Interviewer: The target is a DNA-binding HxlR family transcriptional regulator from Pseudonocardiaceae, with this sequence: METCRKASEAVRFTGTPTAQVINLLSTRWGVLTLEAVLEGGARFNELQRRLAGISHKVLIDTLRSLQRDGFVRGPLTDPRLTEYLLTPVGCELIELIDEIRCWSEDRWGQLRRARDEFDRARA

The starting binder is a nanobody, numbered sequentially along its chain: QVQLVESGGGLVQPGGSLRLSCVDSRSLISYLQTNWYRQAPGKERELVAALRLKDRTKYADSVKGRFTISRDNAKNTVYLQMRDLKPEDTAVYYCNLQLLLRGDDNPWGQGTQVTVSS

Predicted starting complex, target first:
């Protein structure tokens, strides 16, 4: 198995724990699905109803990823389960996302001003 | 479906006190920020107090030092203790839970009236 150039690419793309979390945060449905599961134990169809506009396929893929990454317990991690539940680590991730929300909201005026200044300079 | 129920409003004289309660049927107050808002007749709804995670608090300038937000996780309840009430505090008070990404979908209670008059 050739390793020179592909080993350096593999190292860059295997990601770090930080990169895995950032990837989740960058997906629209990843965070929204976590939040929908937080609202209480739910079966697939109930989660789909909570997540207006999500396709069946996207929800399947999202829940598979969340189970694989250890944020959600469900049928793929425990065949006895009929509902999806947050793991303790999943609950901690919700708390981190809430900290990002608080940080963003507290700085909203500052962020808006920077964006407006940039847009005026380029108008 | 999350449901929030406010209670504890009423008529009180200036300088008086009330404690509002917000009961959360789904026990989400341990995981999400809870807010108290108020809306006086003819005015926009305004944030009064917020209880963030790890019991961090935020208050509107007009109520700092007079209002205290707190929670009891065992009762799934967030409280707003209001002291030194003034006529300008007259409003319908609402609680809500702050969703992470969809603020316009925040679950709200039905509101409880607070009237401060001599």
């Amino acid at each position: 198995m050739e390793t020179c150039r592909k080993a350096s690419e593999a190292v860059r793309f295997t990601g770090t724990p930080t990169a895995q979390v950032i990837n989740l945060l960058s997906t629209r449905w990843g965070v929204l699905t976590l939040e929908a599961v937080l609202e209480g134990g739910a079966r697939f169809n109930e989660l789909q109803r909570r997540l207006a506009g999500i396709s069946h396929k996207v929800l399947i893929d999202t829940l598979r990823s969340l189970q694989r990454d250890g944020f959600v317990r469900g049928p793929l991690t425990d065949p006895r389960l009929t509902e999806y539940l947050l793991t303790p680590v999943g609950c901690e991730l919700i708390e981190l996302i809430d900290e990002i929300r608080c940080w963003s909201e507290d700085r909203w005026g500052q962020l808006r001003r920077a964006r407006d200044e940039f847009d005026r300079a380029r108008a | 479906q999350v449901q929030l129920v406010e209670s504890g409003g009423g008529l009180v004289q200036p300088g008086g006190s009330l404690r509002l309660s917000c009961v959360d049927s789904r026990s989400l107050i341990s995981y999400l920020q809870t807010n108290w808002y108020r809306q006086a007749p003819g005015k926009e709804r305004e944030l009064v107090a917020a209880l963030r995670l790890k019991d961090r608090t935020k208050y509107a300038d007009s109520v700092k030092g007079r209002f205290t937000i707190s929670r009891d996780n065992a009762k799934n309840t967030v409280y707003l203790q209001m002291r030194d009430l003034k006529p300008e505090d007259t409003a319908v008070y609402y609680c809500n839970l702050q969703l992470l990404l969809r603020g316009d979908d925040n679950p709200w209670g039905q509101g409880t009236q607070v009237t401060v008059s001599s």

Designer: All structures and all effects of sequence changes here are inferred from computational predictions rather than measured.

Interviewer: What happens with R56K, L99D and L101F in the binder?

Designer: Predicted affinity is far lower, with no reliable binding pose. Originally, binder R56 forms a salt bridge with target E99, L99 rests against target E35, and L101 against target V31 and L32. Aspartate may repel E35 and phenylalanine may crowd the hydrophobic pair, but the effects cannot be separated. The starting sequence remains the working design.

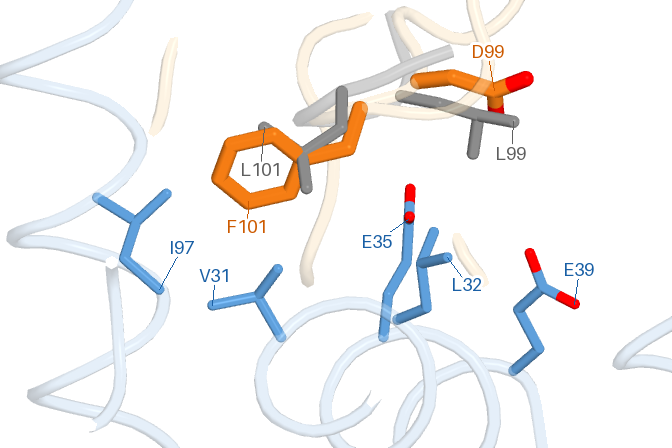
L101F and L99D are shown near target V31, L32 and E35, with old side chains gray, new ones orange and target residues blue. These views use one predicted model apiece and draw its polar contacts as dashes; some don't hold up in repeat predictions, and the text doesn't count them.

Interviewer: How about R26W, L99Q and L101K?

Designer: This variant is also expected to be a much weaker binder, and its placement is uncertain. It removes binder R26 from near the like-charged target R50, but makes two contacting leucines polar, which may cost more than any relief gained.

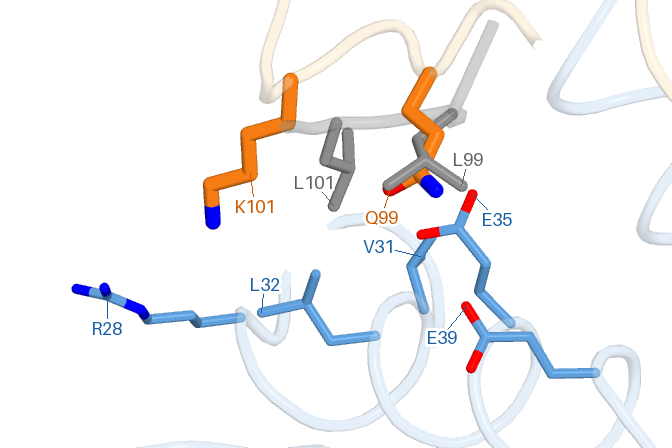
L99Q and L101K are overlaid on the working design's pose, near target V31, L32 and E35.

Interviewer: And L101K alone?

Designer: That is enough to make predicted affinity far lower. No dependable pose emerges, so the new contacts are unknown. The leucine covers target V31 and L32, and a charged lysine probably suits that greasy patch poorly.

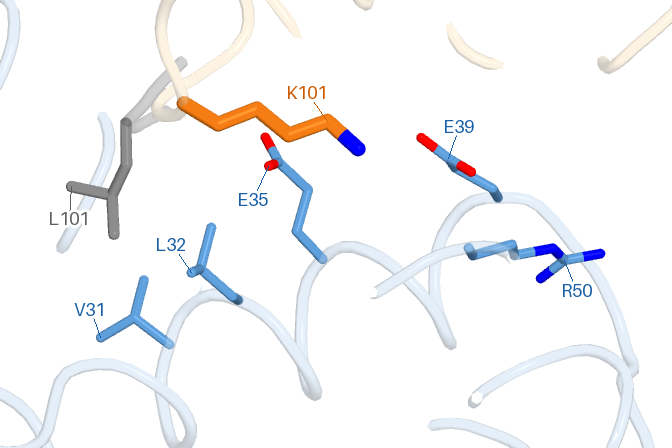
L101K is overlaid on the working design's pose, beside target V31 and L32.

Interviewer: What does L28Y do in CDR1?

Designer: It gives a much weaker predicted binder that cannot be placed with confidence. Binder L28 sits against target L38 and E39, where tyrosine's larger, rigid ring may not fit.

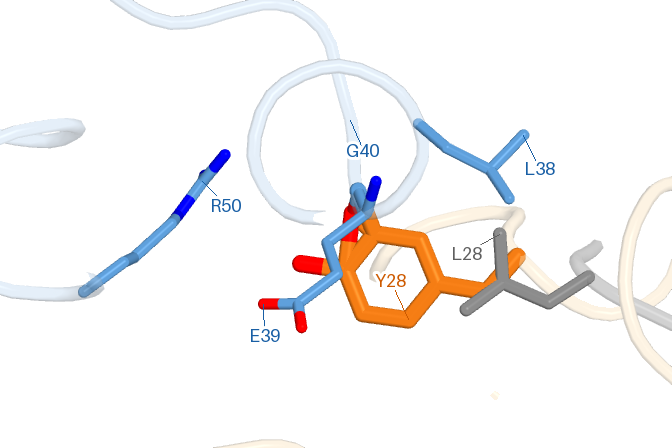
L28Y appears with target L38, E39, G40 and R50.

Interviewer: What about L53R, L99G and N106D together?

Designer: Predicted affinity is about the same, so the working design stays. In CDR2, R53 keeps the leucine's contacts with target E95 and D98 and adds a salt bridge to E95. In CDR3, G99 only grazes target E35 and R101, while binder L100 gains contact with target V31. Binder position 106 makes no lasting contact either way. Gains and losses may cancel.

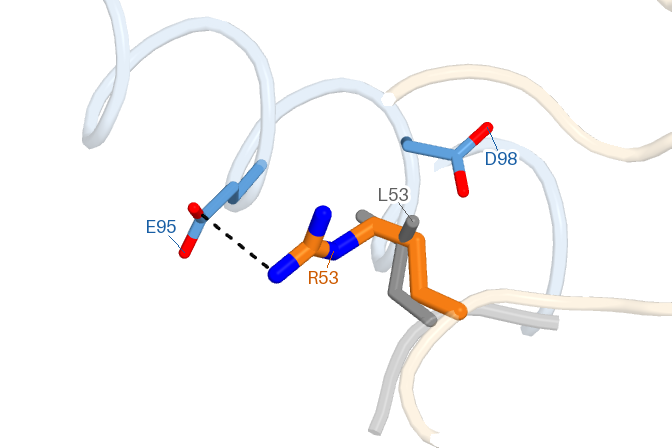
L53R is drawn beside target E95 and D98.

Interviewer: What comes of R56N with L100K?

Designer: Predicted affinity falls steeply, and the binder has no trustworthy placement. In the working design, binder L100 nestles among target E35, I94, I97 and D98, with a hydrogen bond from its backbone to E35. Lysine would bring a charge against the two isoleucines, while neutral N56 cannot keep the salt bridge to target E99. Either replacement could contribute.

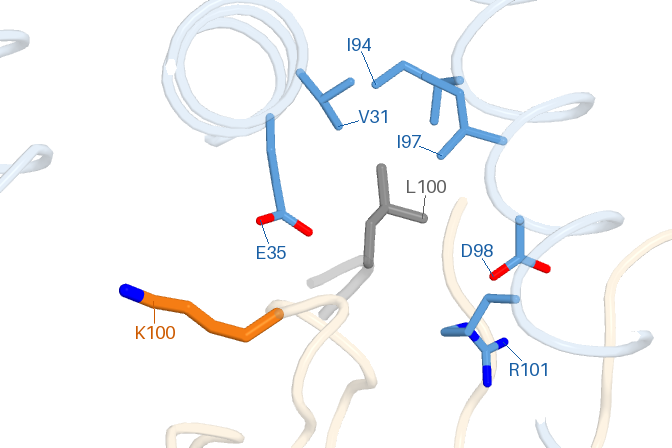
L100K is overlaid on the working design's pose, among target E35, I94, I97 and D98.

Interviewer: How does L99F fare?

Designer: It is expected to be a stronger binder and becomes the working design. Where leucine touches only target E35, phenylalanine spans E35 and E39, plausibly covering more of their side-chain carbons. Binder R52 also gains a salt bridge to target E105.

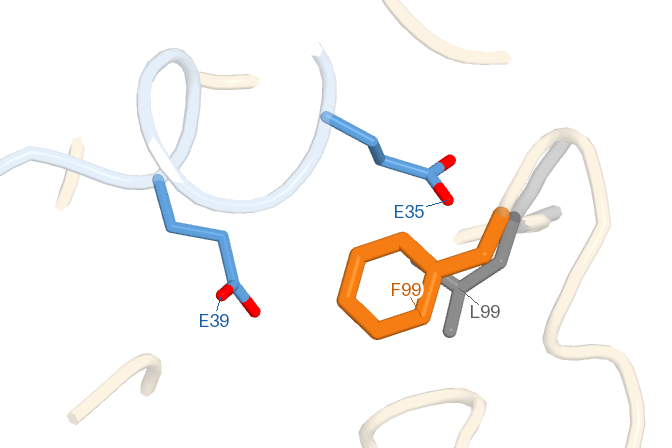
L99F is shown with target E35 and E39.

Interviewer: What follows from R26S, L53N and F99R?

Designer: Predicted affinity is higher, and all three enter the working design. Binder R99 forms salt bridges with target E35 and E39, which the ring merely leans on. N53 trades leucine's packing for hydrogen bonds to target D98 and E99, and S26 removes the positive charge near target R50. Elsewhere, binder Y31 gains contact with target E95, although binder K58 loses its salt bridge to target D106, and binder R102 loses those to E35 and E39. A better match to this acidic surface is plausible, but no single replacement can take the credit.

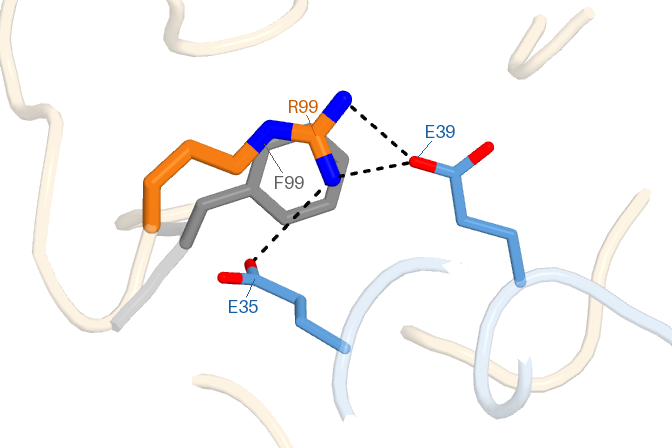
F99R appears beside target E35 and E39.

Interviewer: And S26D, L28Y and Q98G?

Designer: This variant is expected to be a far weaker binder, with no settled pose. It repeats L28Y, already damaging alone in the starting design. Aspartate at binder position 26 may also repel target E39, and glycine removes the CDR3 side chain that lies against target R101.

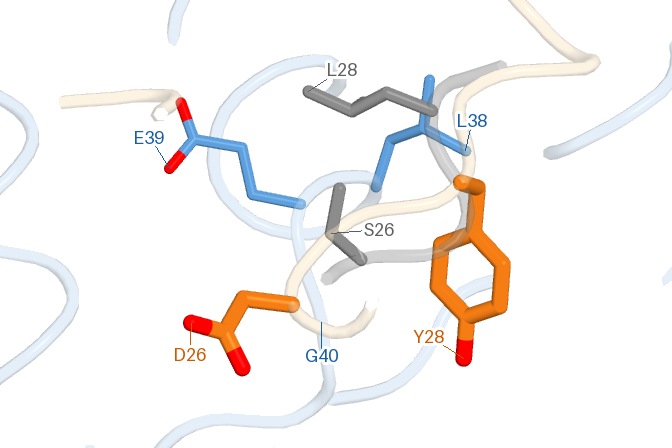
L28Y and S26D are overlaid on the working design's pose, near target L38, E39 and G40.

Interviewer: What is the effect of S26R, T34M and R99G?

Designer: Predicted affinity is lower. Binder G99 gives up both salt bridges to target E35 and E39, a likely cost, though it is not isolated here. Binder R26 only brushes target E39, G40 and G41, and binder position 34 has no consistent contact before or after. The bridge from binder K58 to target D106 returns without making up the difference.

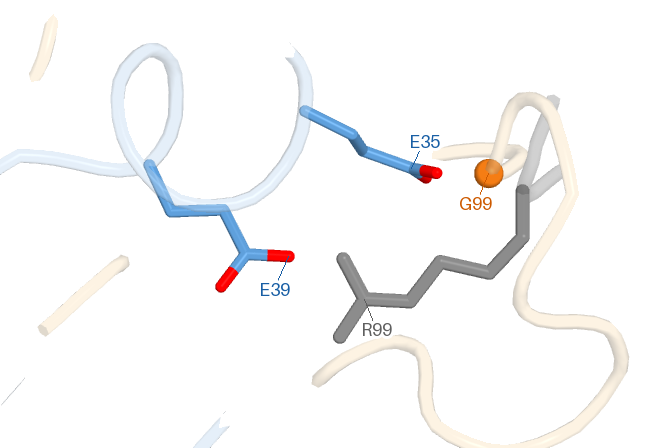
R99G is drawn with target E35 and E39.

Interviewer: How do R102L and G103P in CDR3 turn out?

Designer: Together they give higher predicted affinity, and both join the working design. Binder L102 touches target L32, as the arginine does, but offers a hydrophobic partner without a charge. Position 103 makes no lasting target contact either way, though proline may stiffen the loop. Binder N53 also gains a hydrogen bond to the backbone of target E95. Which replacement matters more is unresolved.

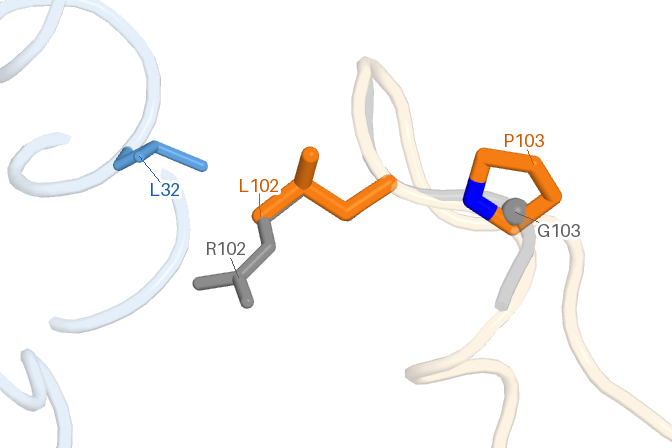
R102L and G103P are shown with target L32.

Interviewer: What about Q33L, R52G and L100R?

Designer: A much weaker binder is expected, and the pose shifts. Binder L33 loses glutamine's hydrogen bond to target R101, while G52 loses both the contact with target C102 and the salt bridge to target D106. Binder R100 keeps the backbone hydrogen bond and pairs with target D98, but no longer touches target V31 or I97. One new salt bridge apparently cannot repay those losses.

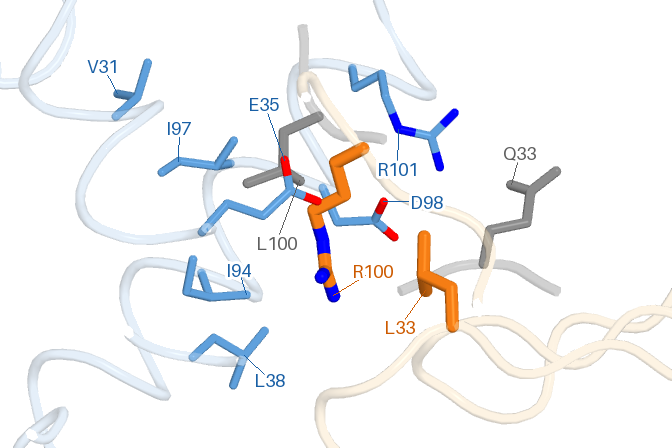
L100R and Q33L appear among target V31, E35, I94, I97, D98 and R101.

Interviewer: What do S26R, N53L and P103R do?

Designer: They leave predicted affinity far lower. Binder R26 makes a hydrogen bond to the backbone of target E39 but again approaches the positive target R50. L53 rests on target E95 and D98 without asparagine's hydrogen bonds. R103 finds no steady partner and may loosen the loop. Binder L32 gains contact with target L38, but binder Y31 and Q33 lose their packing against target E95 and R101, respectively. The blame may be shared.

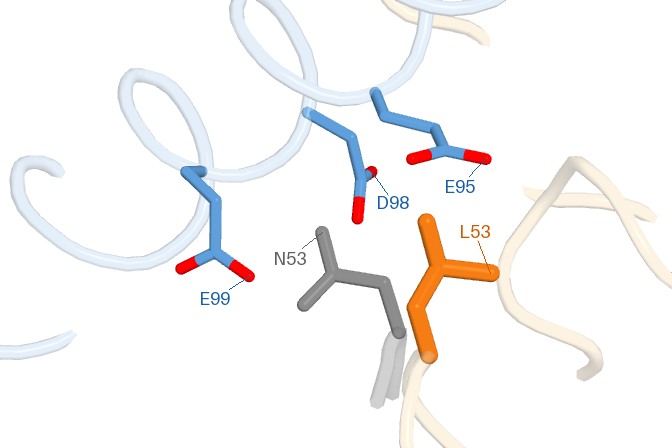
N53L is drawn beside target E95, D98 and E99.

Interviewer: How does L102W compare?

Designer: It is expected to be a weaker binder. Tryptophan meets target L32 just as leucine does, so that contact does not explain it. Binder L100 loses touch with target I94, suggesting that the bulky ring disturbs the seating of the loop.

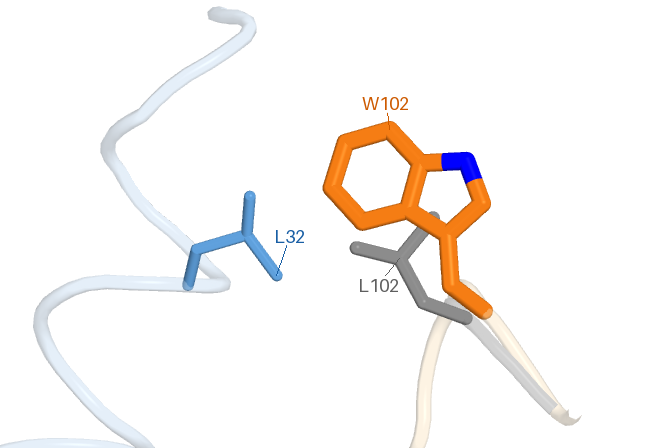
L102W is shown next to target L32.

Interviewer: And N53F?

Designer: Predicted affinity is lower. The ring lies against target E95 and E99, but the asparagine's hydrogen bonds to target D98, E99 and the E95 backbone are gone. Binder Q33 also loses its packing against target R101. This acidic spot seems to prefer a hydrogen-bond donor to a nonpolar ring.

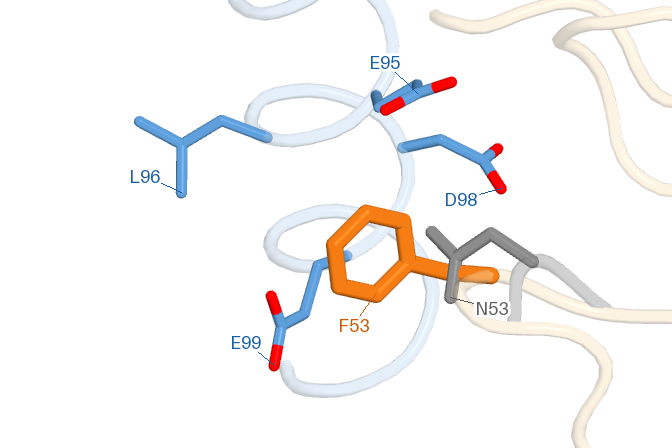
N53F appears with target E95, L96, D98 and E99.

Interviewer: Which design comes out best overall?

Designer: The working design carrying R26S, L53N, L99R, R102L and G103P. Its predicted affinity is far higher than the starting design's, and its modelled interface is moderately confident. Its sequence is: QVQLVESGGGLVQPGGSLRLSCVDSSSLISYLQTNWYRQAPGKERELVAALRNKDRTKYADSVKGRFTISRDNAKNTVYLQMRDLKPEDTAVYYCNLQRLLLPDDNPWGQGTQVTVSS

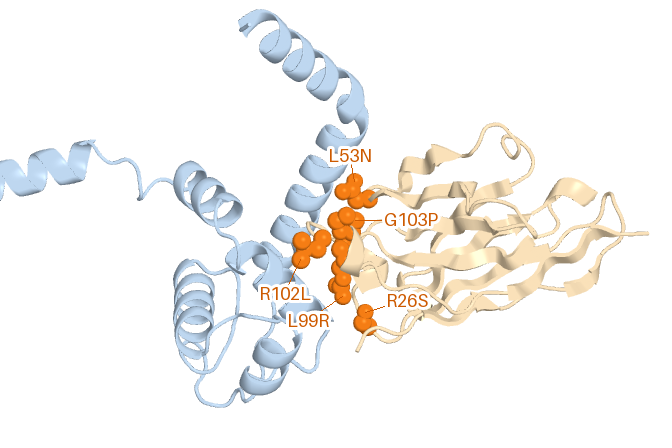
The whole final complex is shown with the target pale blue, the binder pale orange and side chains that differ from the start as orange spheres.

Interviewer: What does this target want from a binder?

Designer: The predictions favor leucines on the hydrophobic patches of its helices: binder L100 against target V31, I94 and I97, L101 against target V31 and L32, L102 against target L32, and L28 against target L38. Around these, they favor positive or hydrogen-bonding partners for the acidic residues. Binder R99 pairs with target E35 and E39, and N53 bonds to target D98, E99 and the E95 backbone. The best design also keeps binder R56 on target E99, R52 and K58 on target D106, and Q33 and Q98 on target R101, though none of these is tested alone.

The clearest things to avoid in the binder are lysine at 101, tyrosine at 28, tryptophan at 102 and phenylalanine at 53, each of which lowers predicted affinity by itself. Combined variants suggest, less certainly, keeping positive charge out of position 100, a small neutral residue at 26 and proline at 103.